The target was an MTH1187 family thiamine-binding protein from Methanosarcinales.

Target sequence: MANNIITAEIQIAVLGEDNDSLSGYISSAVKALEKMNIQYQVTPMGTAIQADSIDKILDACKTAHQAILDLGVNRILTNITIDHRIKGSKEMNDKVQSVLSKL

Starting binder sequence: MSKKGMIRDLKALLAMYESNVARYGSAAEVMVDAFADTLREYHKPLGIPESEVDEVEKELNRAQSKGDYAKAIRLKQALLARLS

All structures and binding changes reported here were predicted by computation, not observed experimentally.

## Variant 1: position 12

For glutamine in place of Ala12, in the binder's first helix, the prediction was essentially flat binding. The alanine had no stable contact with the target, whereas glutamine lay against target Ala13 and hydrogen-bonded to the backbone of Val14. The added contacts brought no clear benefit, and the starting design remained the template.

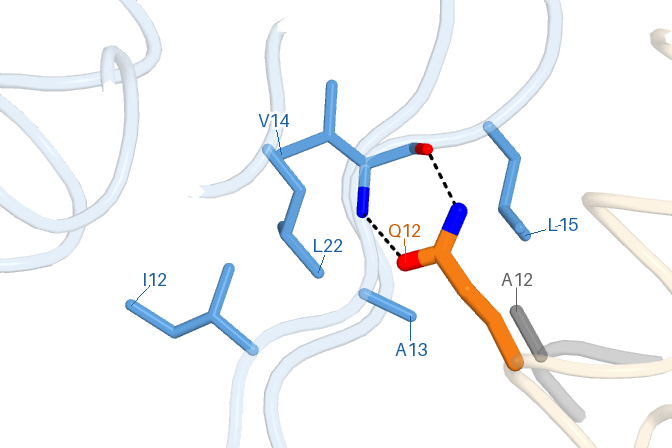
Glutamine in place of Ala12 near target Ala13 and Val14, with the old side chain gray, the new one orange and target residues blue. Only one of the repeated predictions is pictured each time, with dashes for its possible hydrogen bonds; the text follows the consensus of the predictions, so the two can differ.

## Variant 2: position 23

Lysine in place of Arg23, in the first helix, was a predicted regression from the template. The arginine had formed a salt bridge with target Glu9 and rested against Met45. Lysine kept the charge but lacked arginine's broad guanidinium group, which may have mattered in this setting. The variant could not be placed reliably on the target and was discarded.

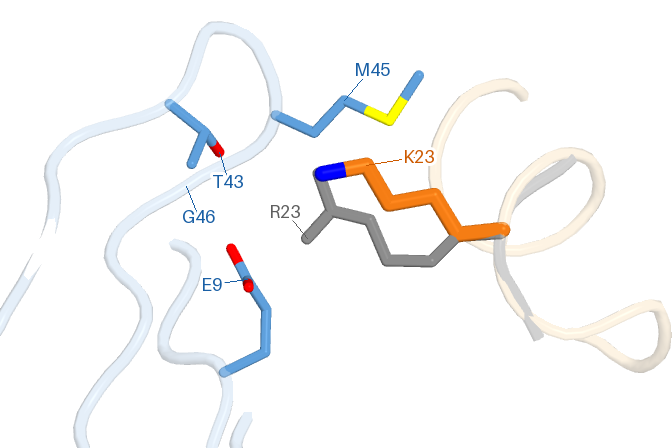
Lysine in place of Arg23, overlaid on the earlier pose beside target Glu9 and Met45.

## Variant 3: position 34

With threonine in place of Ala34, in the second helix, the predicted strength of binding persisted. Alanine had only grazed target Arg75 and Leu77, while the threonine hydroxyl supplied a hydrogen bond to Arg75. Such a bond may gain little over the same groups' bonds to water. The mutation was not kept.

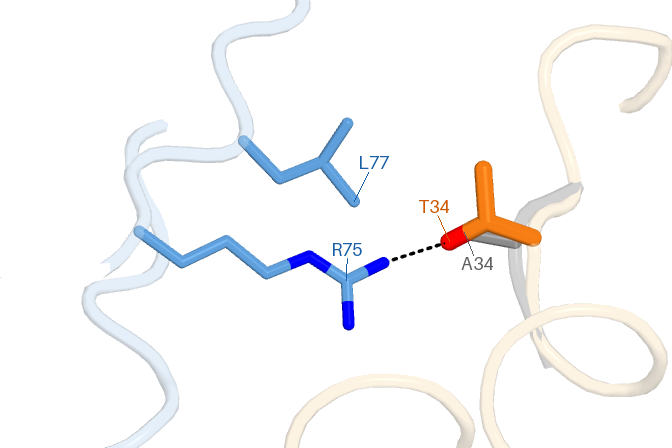
Threonine in place of Ala34, with target Arg75 and Leu77.

## Variant 4: position 9

Isoleucine was tried in place of Asp9, in the first helix, and modelled binding dropped sharply. The aspartate had lain against target Leu15 and hydrogen-bonded to the backbone of Gly16, a bond that a hydrocarbon side chain cannot make. No dependable binding arrangement emerged, and Asp9 was retained.

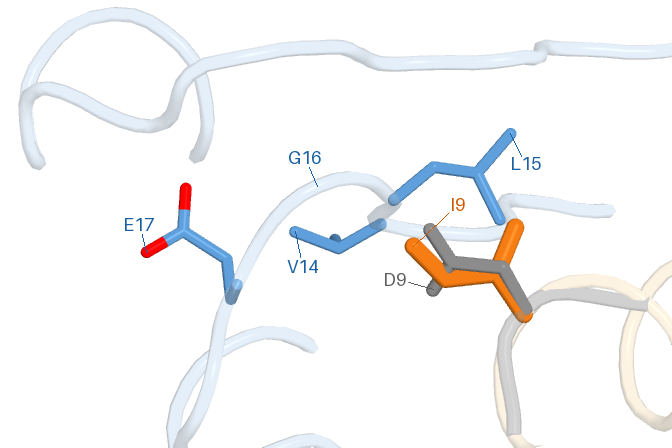
Isoleucine in place of Asp9, overlaid on the earlier pose near target Leu15 and Gly16.

## Variant 5: positions 1, 5 and 13

Per the model, tryptophan in place of Met1, alanine in place of Gly5 and phenylalanine in place of Leu13 together lowered affinity greatly. Met1, at the binder's N-terminus, had contacted target Gly16. In the first helix, Gly5 had brushed target Asp18 and Leu13 had rested on Leu15. The aromatic rings may have been too bulky, but the variant's placement was uncertain and no single mutation could be blamed. The template was unchanged.

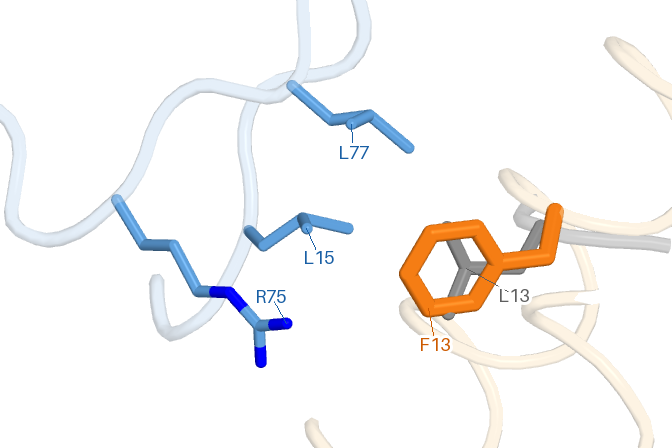
Phenylalanine in place of Leu13, with target Leu15, Arg75 and Leu77.

## Variant 6: position 24

Carrying leucine in place of Tyr24, in the first helix, the binder was about unchanged in predicted binding. The tyrosine had packed against target Thr81, which the smaller leucine scarcely reached. Binder Arg23 gained a hydrogen bond to that threonine, possibly offsetting the loss. The template kept Tyr24.

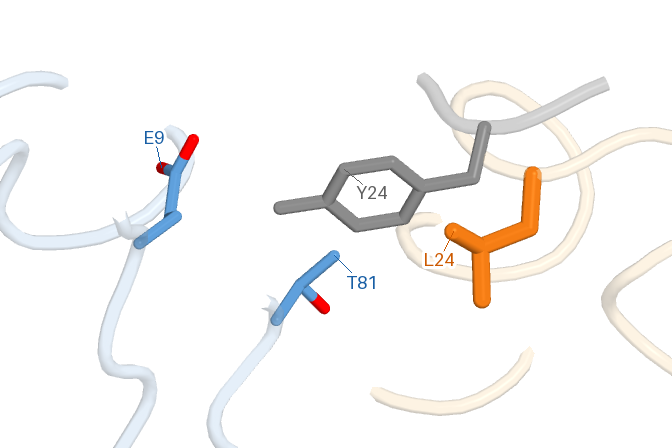
Leucine in place of Tyr24, with target Glu9 and Thr81.

## Variant 7: position 32

The computed call for alanine in place of Val32 was level binding. Neither residue at this second-helix position made lasting contact with the target, consistent with the neutral result. The mutation was not adopted.

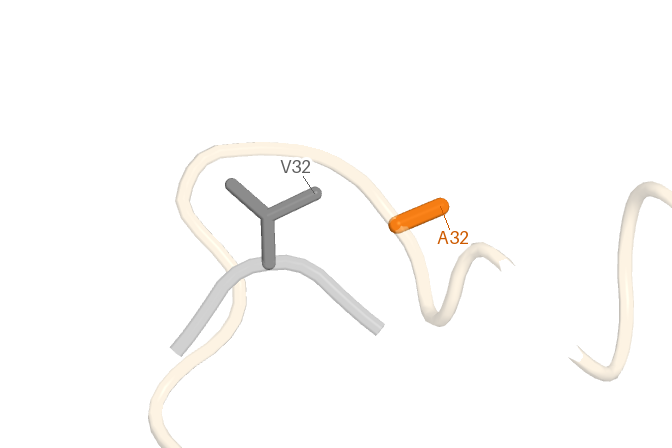
Alanine in place of Val32, with the old binder overlaid on the new pose and no target residue near enough to draw.

## Variant 8: position 9

Methionine in place of Asp9 was a large predicted step back from the template. Although flexible and unbranched, methionine left the complex as poorly defined as isoleucine had. Both results suggested that greasy contact with target Leu15 could not replace the aspartate's hydrogen bond to the Gly16 backbone. Asp9 again stayed.

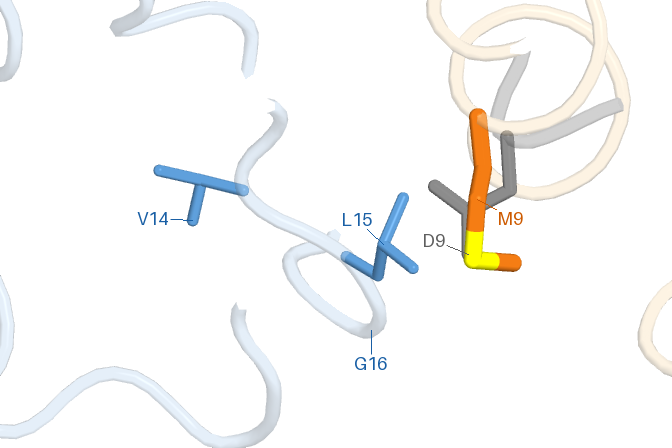
Methionine in place of Asp9, with target Val14, Leu15 and Gly16.

## Variant 9: positions 19, 23 and 45

With aspartate in place of Ser19, lysine in place of Arg23 and alanine in place of Pro45, the predicted strength of binding grew. In the first helix, Asp19 preserved the serine's hydrogen bond to target Gln11 and its contact with Met45, but brought a like charge close to target Glu9. Lys23 kept the salt bridge to Glu9 without arginine's contact with Met45. Binder position 45, in the second helix, stayed clear of the target, and binder Met16 lost contact with target Ile12.

These contacts did not explain the gain. Lysine alone had been unfavorable, so its effect apparently depended on the accompanying mutations, perhaps through charge pairing with Asp19 a helical turn away. All three were carried into the new template.

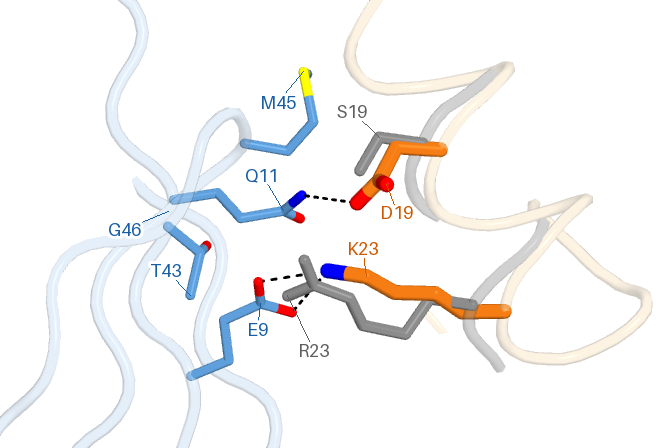
Aspartate in place of Ser19 and lysine in place of Arg23, with target Glu9, Gln11 and Met45.

## Variant 10: position 24

Lysine was tried in place of Tyr24, and binding fell, per the model. It maintained the contact with target Thr81 and added a hydrogen bond to it, so the contacts alone did not account for the decline. Since uncharged leucine had been tolerated in the earlier template, another positive charge beside binder Lys23 may have been the cost. The variant was dropped.

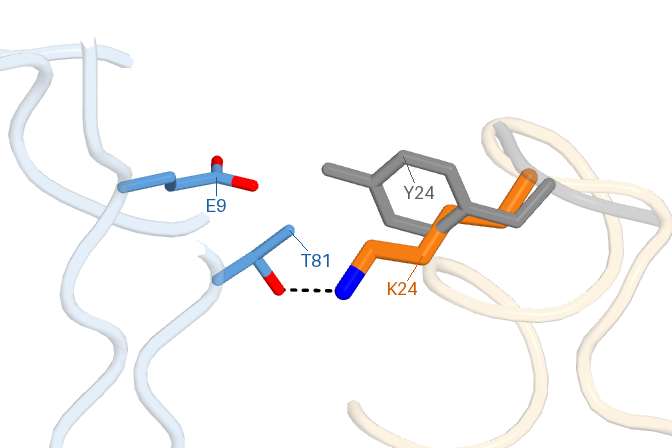
Lysine in place of Tyr24, with target Glu9 and Thr81.

## Variant 11: position 28

According to the model, proline in place of Ala28 probably boosted affinity. This residue, in the loop between the first two helices, went from no stable contact to a light touch on target Asn79. Elsewhere, binder Asn20 gained a hydrogen bond to Asn79, and binder Met16 regained contact with target Ile12. Proline restricts the backbone and may have steadied the loop, seating the first helix better. Pro28 joined the template.

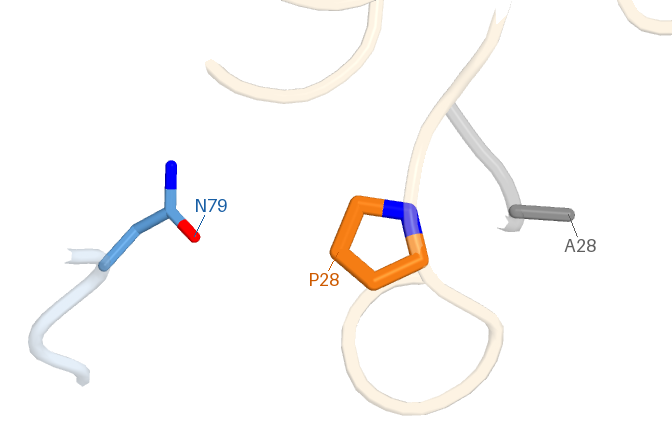
Proline in place of Ala28, with target Asn79.

## Variant 12: position 12

Carrying glutamine in place of Ala12, the updated template was essentially unchanged in modelled binding. As before, glutamine reached target Ala13 and the Val14 backbone, which alanine had not engaged. The cost of ordering a flexible polar side chain may have cancelled the benefit in both backgrounds. Ala12 was retained.

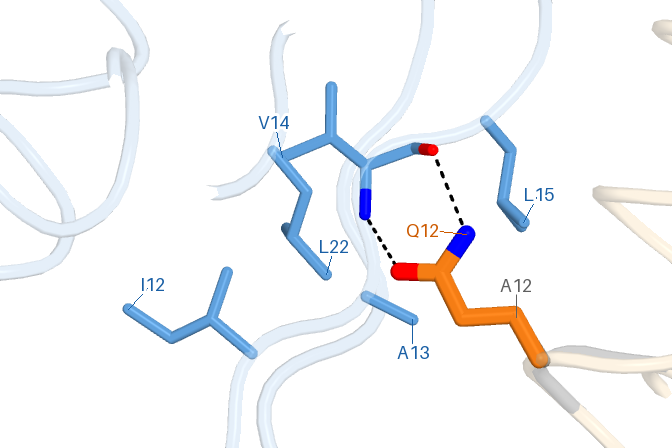
Glutamine in place of Ala12, with target Ile12, Ala13, Val14, Leu15 and Leu22.

## Variant 13: positions 1, 23 and 41

For leucine in place of Met1, leucine in place of Lys23 and methionine in place of Glu41, the prediction was weaker binding. Leu1 contacted target Gly16 and Glu17 as methionine had, and second-helix position 41 still only skimmed target Arg75. Leu23 lay against target Glu9 and Met45 but could not form the salt bridge.

Binder Met16 gained contact with target Leu77, and Asp19 no longer sat near Glu9's like charge. However, the hydrogen bonds from binder Asp19 to target Gln11 and from binder Asn20 to target Asn79 disappeared. The lost polar interactions were a plausible cause, although no mutation was isolated. None was kept.

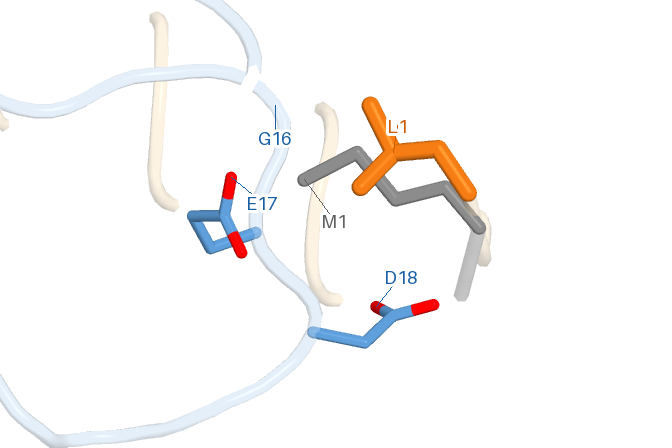
Leucine in place of Met1, with target Gly16, Glu17 and Asp18.

## Variant 14: position 3

Arginine in place of Lys3 amounted to no clear predicted change from the template. The exchange conserved the charge at the start of the first helix, where neither side chain steadily engaged the target. Lys3 remained.

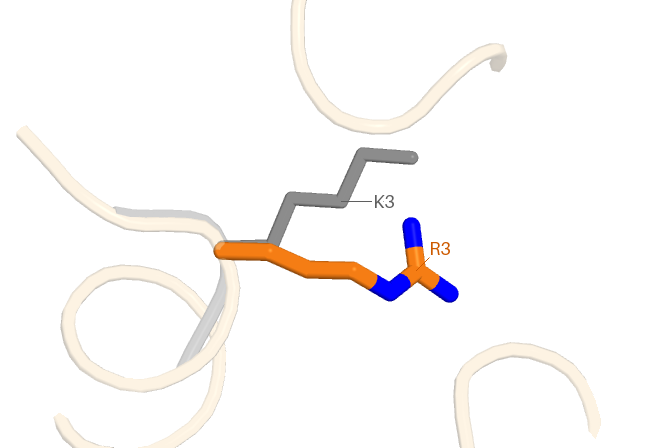
Arginine in place of Lys3, with no target residue within drawing range.

## Variant 15: position 13

With arginine in place of Leu13, the predicted strength of binding shrank markedly, and the variant had no trustworthy placement on the target. Leucine had made a hydrophobic contact with target Leu15. A long, charged side chain probably suited that surface poorly and may also have been repelled by target Arg75 nearby. The mutation was rejected.

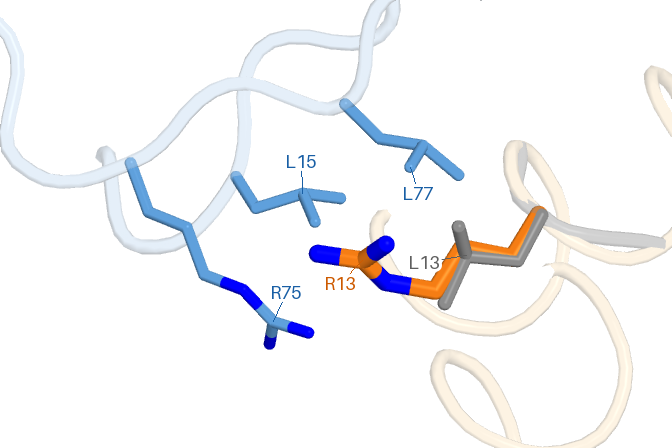
Arginine in place of Leu13, overlaid on the earlier pose with target Leu15, Arg75 and Leu77.

## Variant 16: position 5

Alanine was tried in place of Gly5, and computed binding rose. Glycine had brushed target Asp18, and alanine lightly touched Glu17 as well. The larger change was at binder Arg8, which gained a hydrogen bond to the backbone of target Asp20 and contact with Leu22. Alanine favors helix more than glycine does and may have stabilized the turn leading to Arg8.

The mutation was kept. Its benefit here suggested that one or both aromatic substitutions had caused the loss in variant 5, although the templates differed.

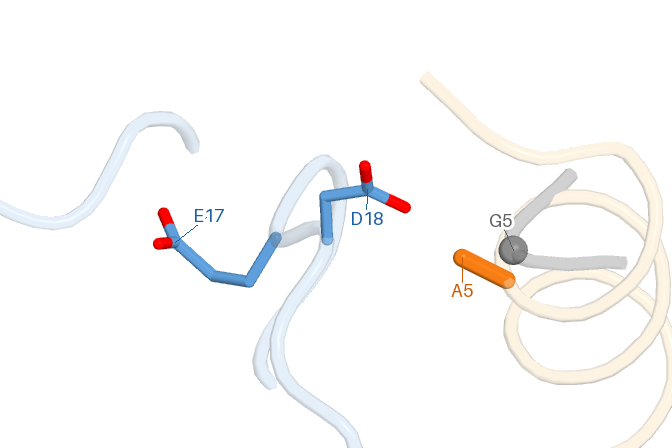
Alanine in place of Gly5, with target Glu17 and Asp18.

## Final design and target preferences

The best design carried Ala5, Asp19, Lys23, Pro28 and Ala45. It was predicted to bind far better than the starting design, through a confidently modelled interface.

Final binder sequence: MSKKAMIRDLKALLAMYEDNVAKYGSAPEVMVDAFADTLREYHKALGIPESEVDEVEKELNRAQSKGDYAKAIRLKQALLARLS

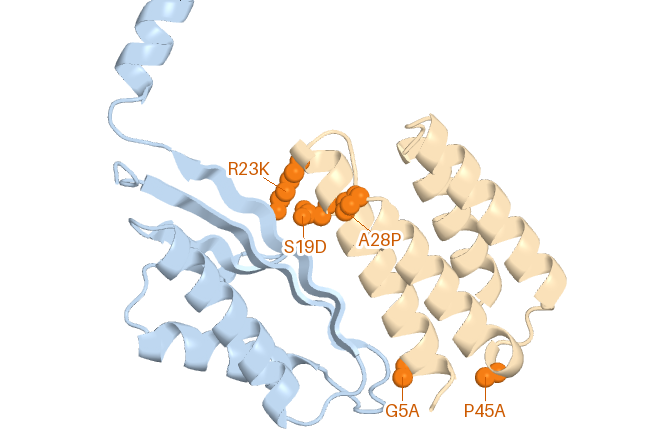
The final complex, with the target pale blue, the binder pale orange and the side chains that differ from the start as orange spheres.

The predictions favored a binder whose first helix lay along the target's strands, with polar groups reaching the adjoining loop. At that loop, binder Met1 contacted target Gly16 and Asp18, Ser2 hydrogen-bonded to Asp18, and Arg8 bonded to the backbone of Glu17, Asn19 and Asp20. Binder position 9 called for a hydrogen-bonding partner for the target Gly16 backbone, supplied by aspartate.

In the middle, the favored design used aliphatic side chains: binder Leu13 against target Leu15, and binder Met16 across target Gln11, Ile12, Ala13 and Leu77. Farther along, binder Asp19 and Asn20 hydrogen-bonded to target Gln11, with Asn20 also reaching Asn79. A positive residue at binder position 23 paired with target Glu9, and an uncharged one at position 24 suited Thr81. From the second helix, Met31 met target Asn79 and Thr38 bonded to Arg75.

The predictions also favored backbone-stabilizing residues at the margins, namely Ala5 and Pro28. They disfavored hydrophobic replacements for Asp9, arginine at position 13, lysine at position 24 and lysine at position 23 without its accompanying mutations. Combinations that put aromatics at positions 1 and 13 or removed the salt bridge to target Glu9 also fared poorly. Extra hydrogen bonds from binder positions 12 and 34 offered no clear predicted gain.